The starting design is a 123-residue nanobody that rests its CDR2 loop against a helix of the target, a bacterial HTH HARE-type domain-containing protein. All structures and binding outcomes here are computed, not measured.

Target: MSRPAVLEQDPGAWMADAIDYIVRRANAVGTVTADDLRRDLPEPHHPNAVGRAFGIASSRNLITKVRPVNSTTRSRHGGGSWAWGLHESQMVRAA

Starting design: DVQLVESGGGLVQPGGSLRLSCAASGFTFSDFKMSWFRQAPGKEREFIGAITALVGMTYYADSEKGRFTISRDNSKNTLYLQMNSLRPEDTAVYYCAARTGSNGKRISGYQYWGQGTLVTVSS

Predicted starting complex, target first:
Amino acid sequence: MSRPAVLEQDPGAWMADAIDYIVRRANAVGTVTADDLRRDLPEPHHPNAVGRAFGIASSRNLITKVRPVNSTTRSRHGGGSWAWGLHESQMVRAA
Amino acid sequence: DVQLVESGGGLVQPGGSLRLSCAASGFTFSDFKMSWFRQAPGKEREFIGAITALVGMTYYADSEKGRFTISRDNSKNTLYLQMNSLRPEDTAVYYCAARTGSNGKRISGYQYWGQGTLVTVSS
């Protein structure tokens, strides 16, 4: 019997879920941040996974930067994280 | 009144190919992550792979490499499993399963299961 916890701990499973979450939240709420992802998904196995999820989503033209935001985990050199919104290529005309 | 109905199983020779379908009804298909599992006689049910609800990202069990491909067509409420280069050890009942597509606060196990379709790989 397979167990959901094993599926959720797989690094590939987490990344797939993370990218899907990022697009879903950007679509539903308008923007998404790294803090949203950290709050709503289980802790990934690798500390850089959150950044990588946003990097992958951005490189696939799923999301685009909207504005800088403060992050509870980023304080070095004033470099912040971003609020991301849907990339224009993901905006399908209704009808 | 949720249903998942697998089809496309049958007898196939080693090295052959088979495409399974899973027709879904009774829920909003595009909100759910979909997965394939299989259970060989006398063995525990094992995960094959999954495909996410919105973006359609796929991932597979470490033991499954390159022979199986999961896809979905949300306009037809259908999940697919393409199986190539089949071997006798792929003989099993194949199940589709659905879990909430929400990747947010709640990560639960699979809520809905099909009844399975038998795949037999034999000469």

Numbering runs sequentially along each chain, not by an antibody scheme. The binder's Thr52, Leu54 and Val55 hydrogen-bond to target Asp20, while its Met57 and Tyr59 cover target Ala16. Salt bridges link binder Asp31 to target Arg24, binder Lys33 to target Glu8 and Asp17, and binder Arg99 to target Glu8. Each step edits the current lead, the best binder so far.

Binder Met57 lies against target Ala16 and Ile19, and binder Tyr59 against target Gly12, Ala13 and Ala16. Is a variant with p.Met57Trp and p.Tyr59Ser predicted to bind less well than the start? Yes, far less well, and it cannot be placed reliably on the target. Tryptophan may crowd the helix while serine gives up a broad aromatic surface. The start remains the current lead.

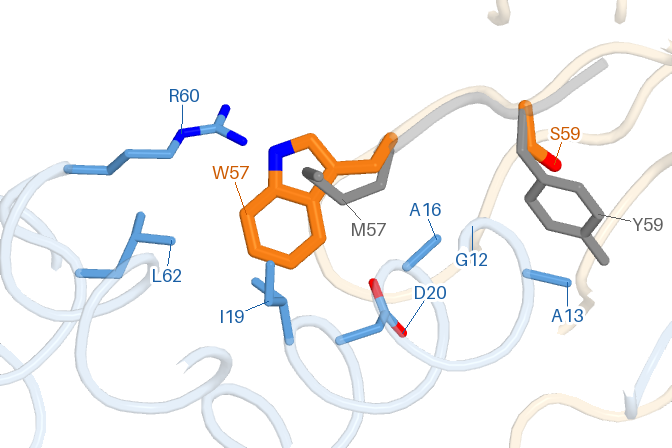
The edits p.Met57Trp and p.Tyr59Ser are laid onto the earlier pose near target Ala13, Ala16 and Ile19, with old side chains gray, new ones orange and target residues blue. Here and below, any dashes link polar atoms that lie close in one sampled model; the text follows the consensus of the predictions, so the two can differ.

Binder Met57 touches target Ala16 and Ile19, while Gly104 in CDR3 grazes target Tyr21, Asp40 and Leu41. Would the nanobody bind better or worse after p.Met57Leu and p.Gly104Asn? Better, by prediction, and both edits are carried forward. Leu57 keeps methionine's partners, and Asn104 brushes only target Asp40. The binder resettles, and its Tyr59 leaves target Gly12. Leucine may fit the hydrophobic patch with less flexibility to lose, but either edit could be responsible.

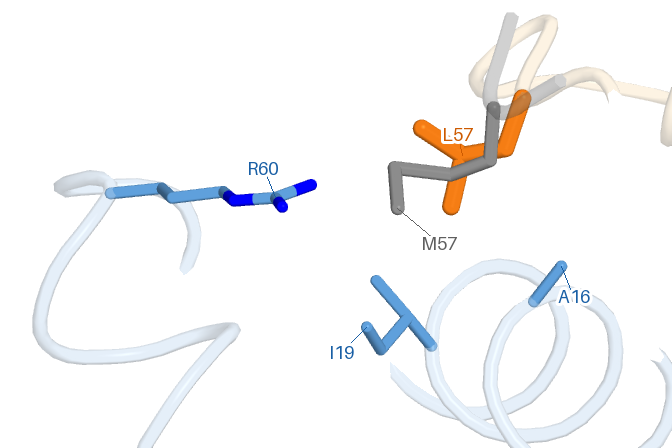
The edit p.Met57Leu is shown beside target Ala16, Ile19 and Arg60.

The backbones of binder Ala53 and Leu54 hydrogen-bond to target Asp20, and the leucine also contacts target Val23 and Arg24. Do p.Ala53Gly and p.Leu54Ile improve predicted binding? No, it is about the same, so the current lead stands. In an adjusted pose, Gly53 loses the hydrogen bond, while Ile54 keeps its own but leaves target Val23. Binder Val55 gains contact with target Ile19, perhaps compensating.

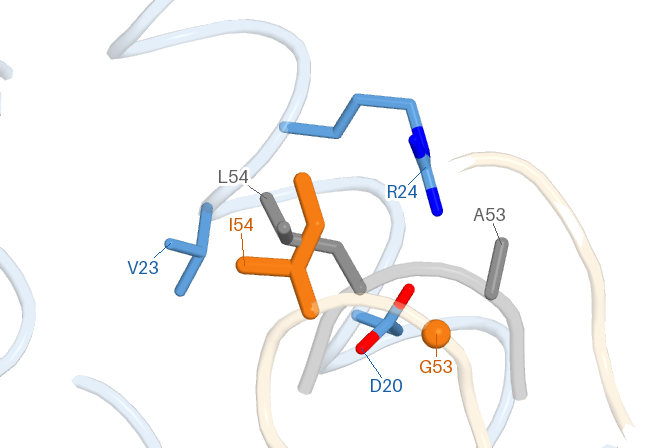
The edits p.Ala53Gly and p.Leu54Ile appear with target Asp20, Val23 and Arg24.

Ala50 in CDR2 has no consistent target contact, and Asn103 in CDR3 only skims target Asp40. Do p.Ala50His and p.Asn103Tyr raise, lower or preserve modelled binding? They lower it sharply, leaving no dependable pose. Such sparse contacts do not explain the loss.

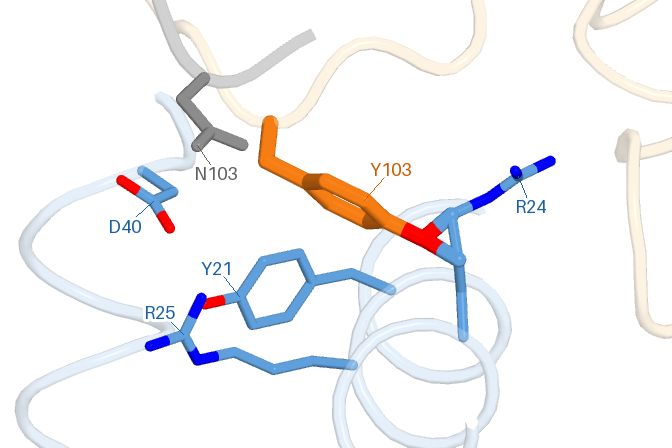
The edit p.Asn103Tyr is shown with target Tyr21, Arg24, Arg25 and Asp40.

Binder Ala53 and Leu54 both hold target Asp20 through their backbones. Is a variant with p.Ala53Lys and p.Leu54Met expected to bind less well than the current lead? Yes, much less well, and its placement is uncertain. A long, positive lysine might crowd the loop or be repelled by target Arg24, though methionine may also contribute.

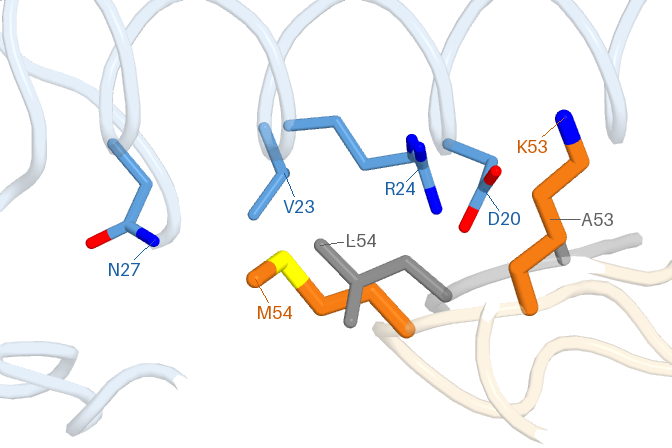
The edits p.Ala53Lys and p.Leu54Met appear with target Asp20, Val23, Arg24 and Asn27.

Ser108 and Gly109 in CDR3 make no lasting contact with the target. Would predicted binding be better or worse after p.Ser108Trp and p.Gly109Gln? Worse, apparently. Trp108 reaches target Arg3, Pro4, Leu7 and Glu8, while Gln109 finds no partner. The contacts leave the decline unexplained, but they show that touching more of the target need not help.

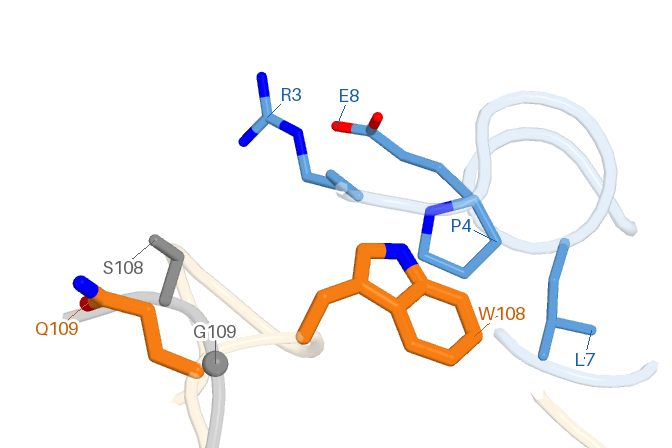
The edits p.Ser108Trp and p.Gly109Gln appear with target Arg3, Pro4, Leu7 and Glu8, the old binder overlaid on the new pose.

Binder Ala53 bonds to target Asp20 through its backbone, and binder Asn103 brushes target Asp40. Do p.Ala53Ser and p.Asn103Phe represent an improvement? No, a large predicted regression, with no trustworthy bound arrangement. Serine may disturb the CDR2 turn, or an aromatic ring at position 103 may be hard to accommodate.

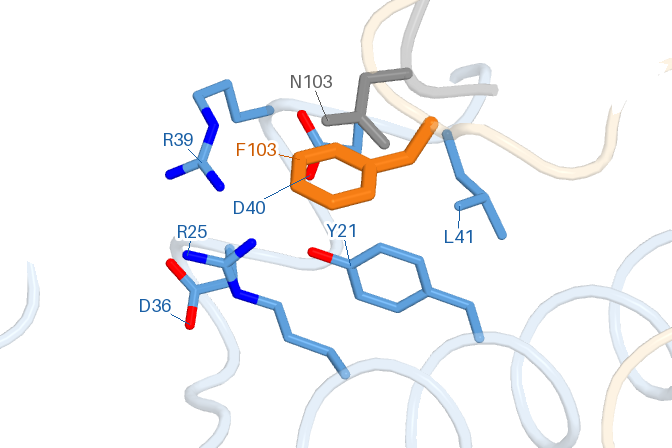
The edit p.Asn103Phe is laid onto the earlier pose near target Tyr21, Asp40 and Leu41.

Binder Thr52 touches target Ala16 and hydrogen-bonds to target Asp20, as does the backbone of binder Leu54, whose side chain meets target Val23 and Arg24. Do p.Thr52Val and p.Leu54Ile raise, lower or preserve computed binding? They lower it. Val52 keeps the packing but loses the hydrogen bond, and Ile54 again leaves target Val23. Since Ile54 was tolerated in an earlier pairing, threonine's missing hydroxyl is the likelier cause.

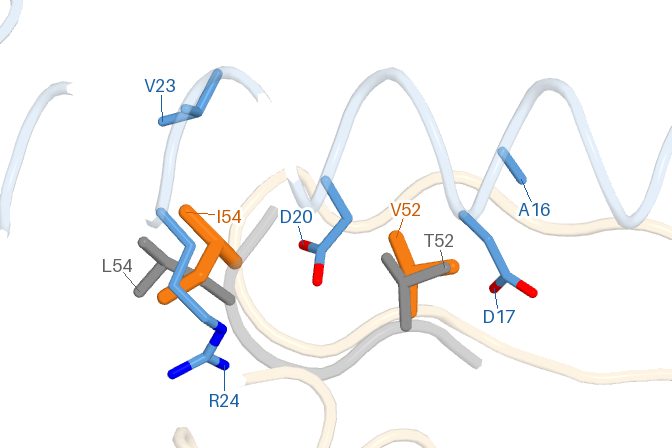
The edits p.Thr52Val and p.Leu54Ile appear with target Ala16, Asp20, Val23 and Arg24.

In CDR3, Gly101 grazes target Arg24 and Asn103 grazes target Asp40. Is a variant with p.Gly101Asn and p.Asn103Asp predicted to bind less well than the current lead? Yes, less well. Asn101 gains a backbone hydrogen bond to target Arg24, but Asp103 has no stable contact. Its negative charge may be unwelcome near target Asp40, or the loop may need glycine's flexibility.

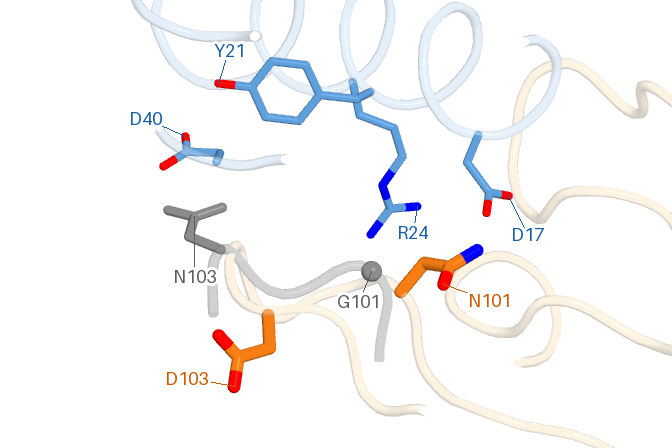
The edits p.Gly101Asn and p.Asn103Asp appear with target Asp17, Tyr21, Arg24 and Asp40.

Binder Thr52 and Ala53 both hydrogen-bond to target Asp20. Would the nanobody bind better or worse after p.Thr52Asp and p.Ala53Val? Far worse, by prediction, and no clear pose emerges. Aspartate probably sets one negative charge against another, and branched valine may strain the turn.

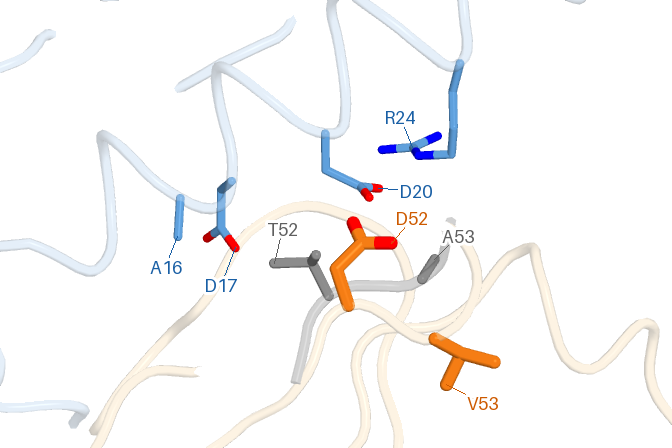
The edits p.Thr52Asp and p.Ala53Val are laid onto the earlier pose near target Ala16, Asp17, Asp20 and Arg24.

Binder Leu54 contacts target Asp20, Val23 and Arg24, while Arg99 in CDR3 no longer has a steady partner in the current lead. Do p.Leu54Val and p.Arg99Ser improve predicted binding? Yes, and this variant becomes the current lead. Val54 retains the backbone bond to target Asp20 and the contact with target Arg24, and Ser99 stays unengaged. As the binder repositions, its Ser102 and Asn103 gain contacts with target Asp17, and its Lys105 settles against target Asp10. Removing the bulky arginine may let CDR3 rearrange, although the two edits' effects cannot be separated.

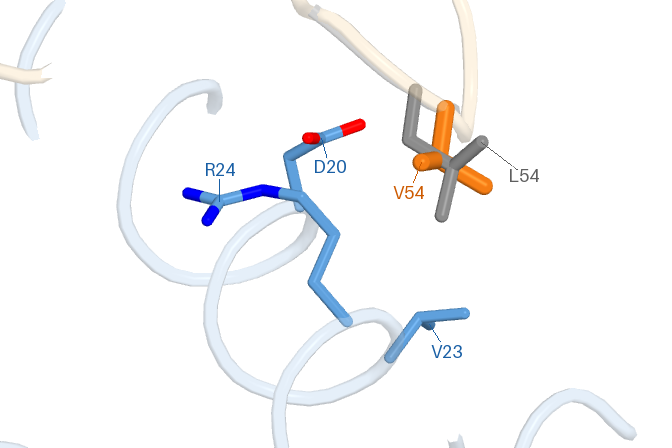
The edit p.Leu54Val is shown beside target Asp20, Val23 and Arg24.

Binder Asn104 now brushes target Asp17, and binder Gly109 has no regular contact. Do p.Asn104Gly and p.Gly109Ala raise, lower or preserve modelled binding? They roughly preserve it, and neither is kept. In a shifted pose, Gly104 bonds backbone to backbone with target Asp40, while binder Asn103 loses its bond to target Asp17. One hydrogen bond may simply replace another.

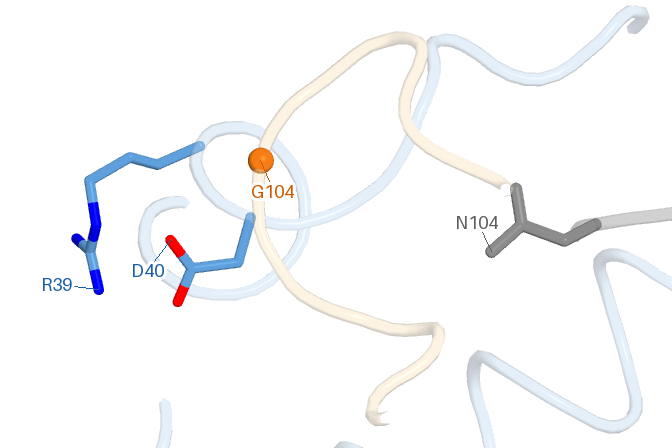
The edit p.Asn104Gly appears with target Arg39 and Asp40, the old binder overlaid on the new pose.

Binder Tyr59 covers target Ala13 and Ala16, and binder Lys105 forms a salt bridge with target Asp10. Is a variant with p.Tyr59Met and p.Lys105His expected to bind less well than the current lead? Yes, far less well. The binder moves, leaving Met59 on target Gly12 and Ala13, and His105 on target Val6. Histidine is mostly uncharged at neutral pH, so the lost salt bridge may matter, as may the loss of tyrosine's flat ring.

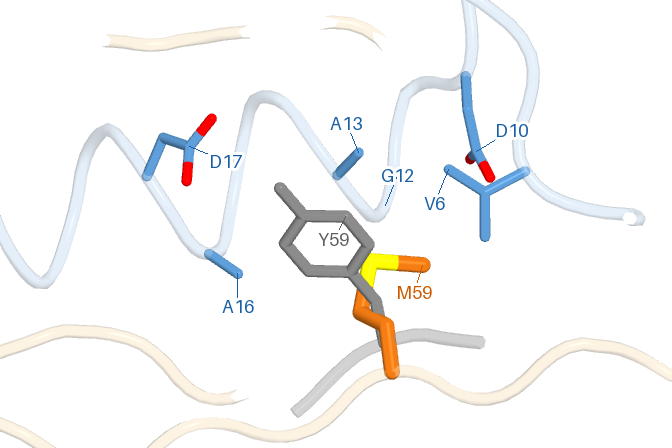
The edit p.Tyr59Met is shown with target Gly12, Ala13 and Ala16.

Binder Thr52 hydrogen-bonds to target Asp20, and binder Leu57 rests on target Ala16 and Ile19. Would predicted binding be better or worse after p.Thr52Glu and p.Leu57Gly? Much worse, with no reliable placement. Glutamate is probably repelled by target Asp20, and glycine has no side chain to cover the hydrophobic patch.

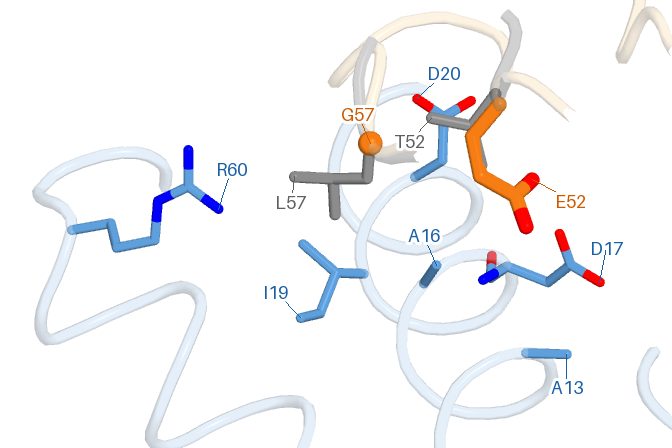
The edits p.Thr52Glu and p.Leu57Gly are laid onto the earlier pose near target Ala16, Ile19 and Asp20.

Binder Val54 and Val55 both make backbone bonds to target Asp20, the former also touching target Arg24 and the latter target Val23 and Leu62. Do p.Val54Arg and p.Val55Arg represent an improvement? No, a severe predicted regression, and the pose is unresolved. Arg54 may be repelled by target Arg24, while Arg55 would bring bulk and charge to a nonpolar spot.

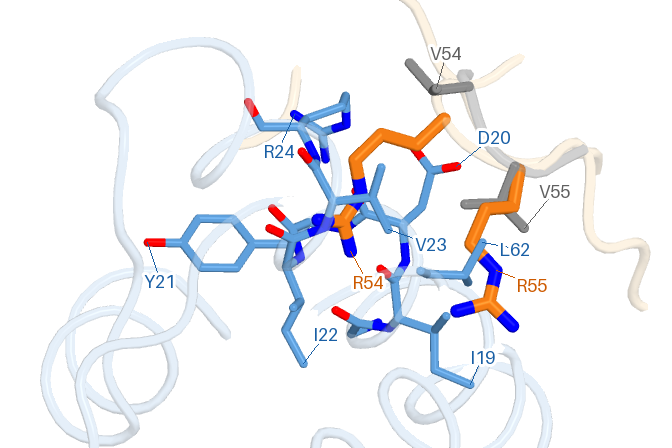
The edits p.Val54Arg and p.Val55Arg are laid onto the earlier pose near target Asp20, Val23, Arg24 and Leu62.

Binder Asn103 touches target Trp14 and makes a backbone bond to target Asp17, while binder Lys105 pairs with target Asp10. Do p.Asn103Met and p.Lys105Arg raise, lower or preserve computed binding? They lower it greatly. The backbone bond and salt bridge survive, but Met103 leaves target Trp14. The pose changes too, separating binder Tyr59 from target Ala16 and binder Ser102 from target Asp17. Keeping the charge is apparently insufficient when the surrounding fit loosens.

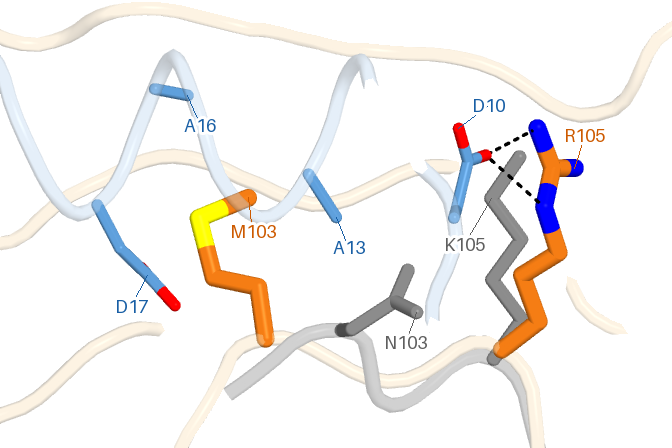
The edits p.Asn103Met and p.Lys105Arg appear with target Asp10, Ala13, Ala16 and Asp17, the old binder overlaid on the new pose.

Binder Thr52 sits against target Ala16 and Asp20, and binder Ser102 against target Asp17 and Leu41. Is a variant with p.Thr52Tyr and p.Ser102His predicted to bind less well than the current lead? Yes, by a wide margin. Tyr52 hydrogen-bonds to target Asp17 instead of Asp20, and His102 to the backbone of target Asp40. Despite some added packing, binder residues 53 to 55 all lose their backbone bonds to target Asp20. The larger rings probably push CDR2 out of position.

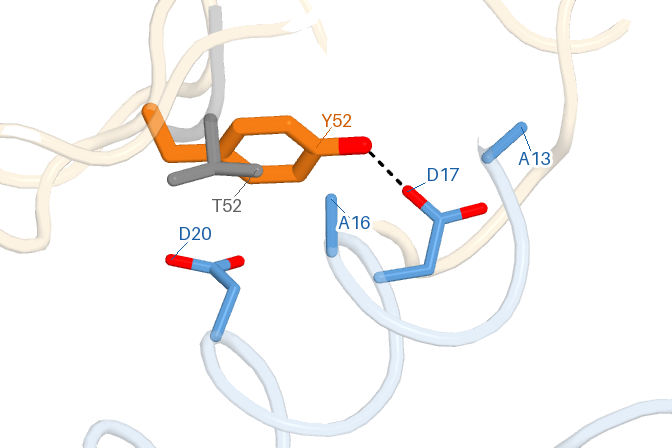
The edit p.Thr52Tyr is shown with target Ala13, Ala16, Asp17 and Asp20.

Binder Val55 contacts target Asp20, Val23 and Leu62, and binder Leu57 contacts target Ala16 and Ile19. Would the nanobody bind better or worse after p.Val55Asp and p.Leu57Val? Far worse, by prediction, with no convincing pose. Aspartate would face a like charge amid hydrophobic neighbors, and the shorter valine may not reach leucine's partners.

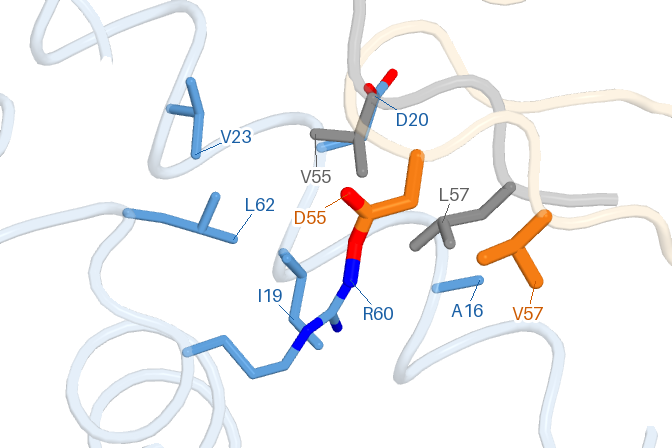
The edits p.Val55Asp and p.Leu57Val appear with target Ala16, Ile19, Asp20, Val23 and Leu62.

The best design overall carries p.Leu54Val, p.Met57Leu, p.Arg99Ser and p.Gly104Asn. It is predicted to bind far better than the start, with moderate confidence in its modelled interface.

Final design: DVQLVESGGGLVQPGGSLRLSCAASGFTFSDFKMSWFRQAPGKEREFIGAITAVVGLTYYADSEKGRFTISRDNSKNTLYLQMNSLRPEDTAVYYCAASTGSNNKRISGYQYWGQGTLVTVSS

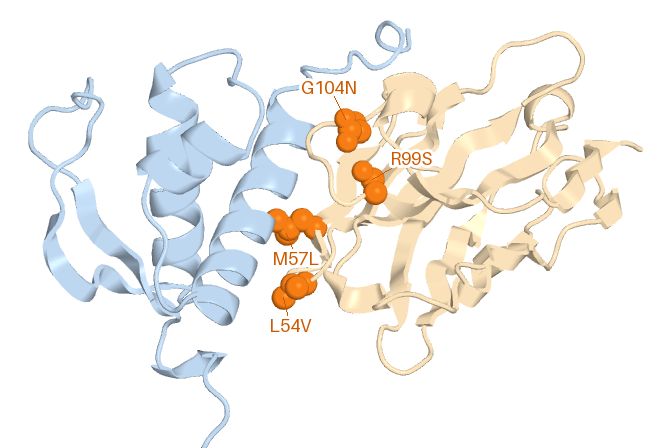
The whole final complex shows the target in pale blue and the binder in pale orange, with side chains that differ from the start as orange spheres.

Against this target, the predictions favor a CDR2 loop that surrounds target Asp20 with hydrogen bonds, from a small hydroxyl-bearing side chain at binder position 52 and the backbone of positions 53 to 55. They favor compact nonpolar residues along that turn, leucine at binder position 57 over target Ala16 and Ile19, and tyrosine at binder position 59 over target Ala13 and Ala16. Binder Lys33 and Lys105 supply positive partners for target Asp17 and Asp10, respectively, while the binder's small, polar Ser102 and Asn103 fit around target Asp17.

Because the edits come in pairs, the warnings are inferences. The predictions favor keeping acidic residues away from target Asp20, long positive side chains out of binder positions 53 to 55, and bulky residues out of binder positions 52 and 103. Above all, they favor preserving the hydrogen bonds to target Asp20 over adding contacts at their expense.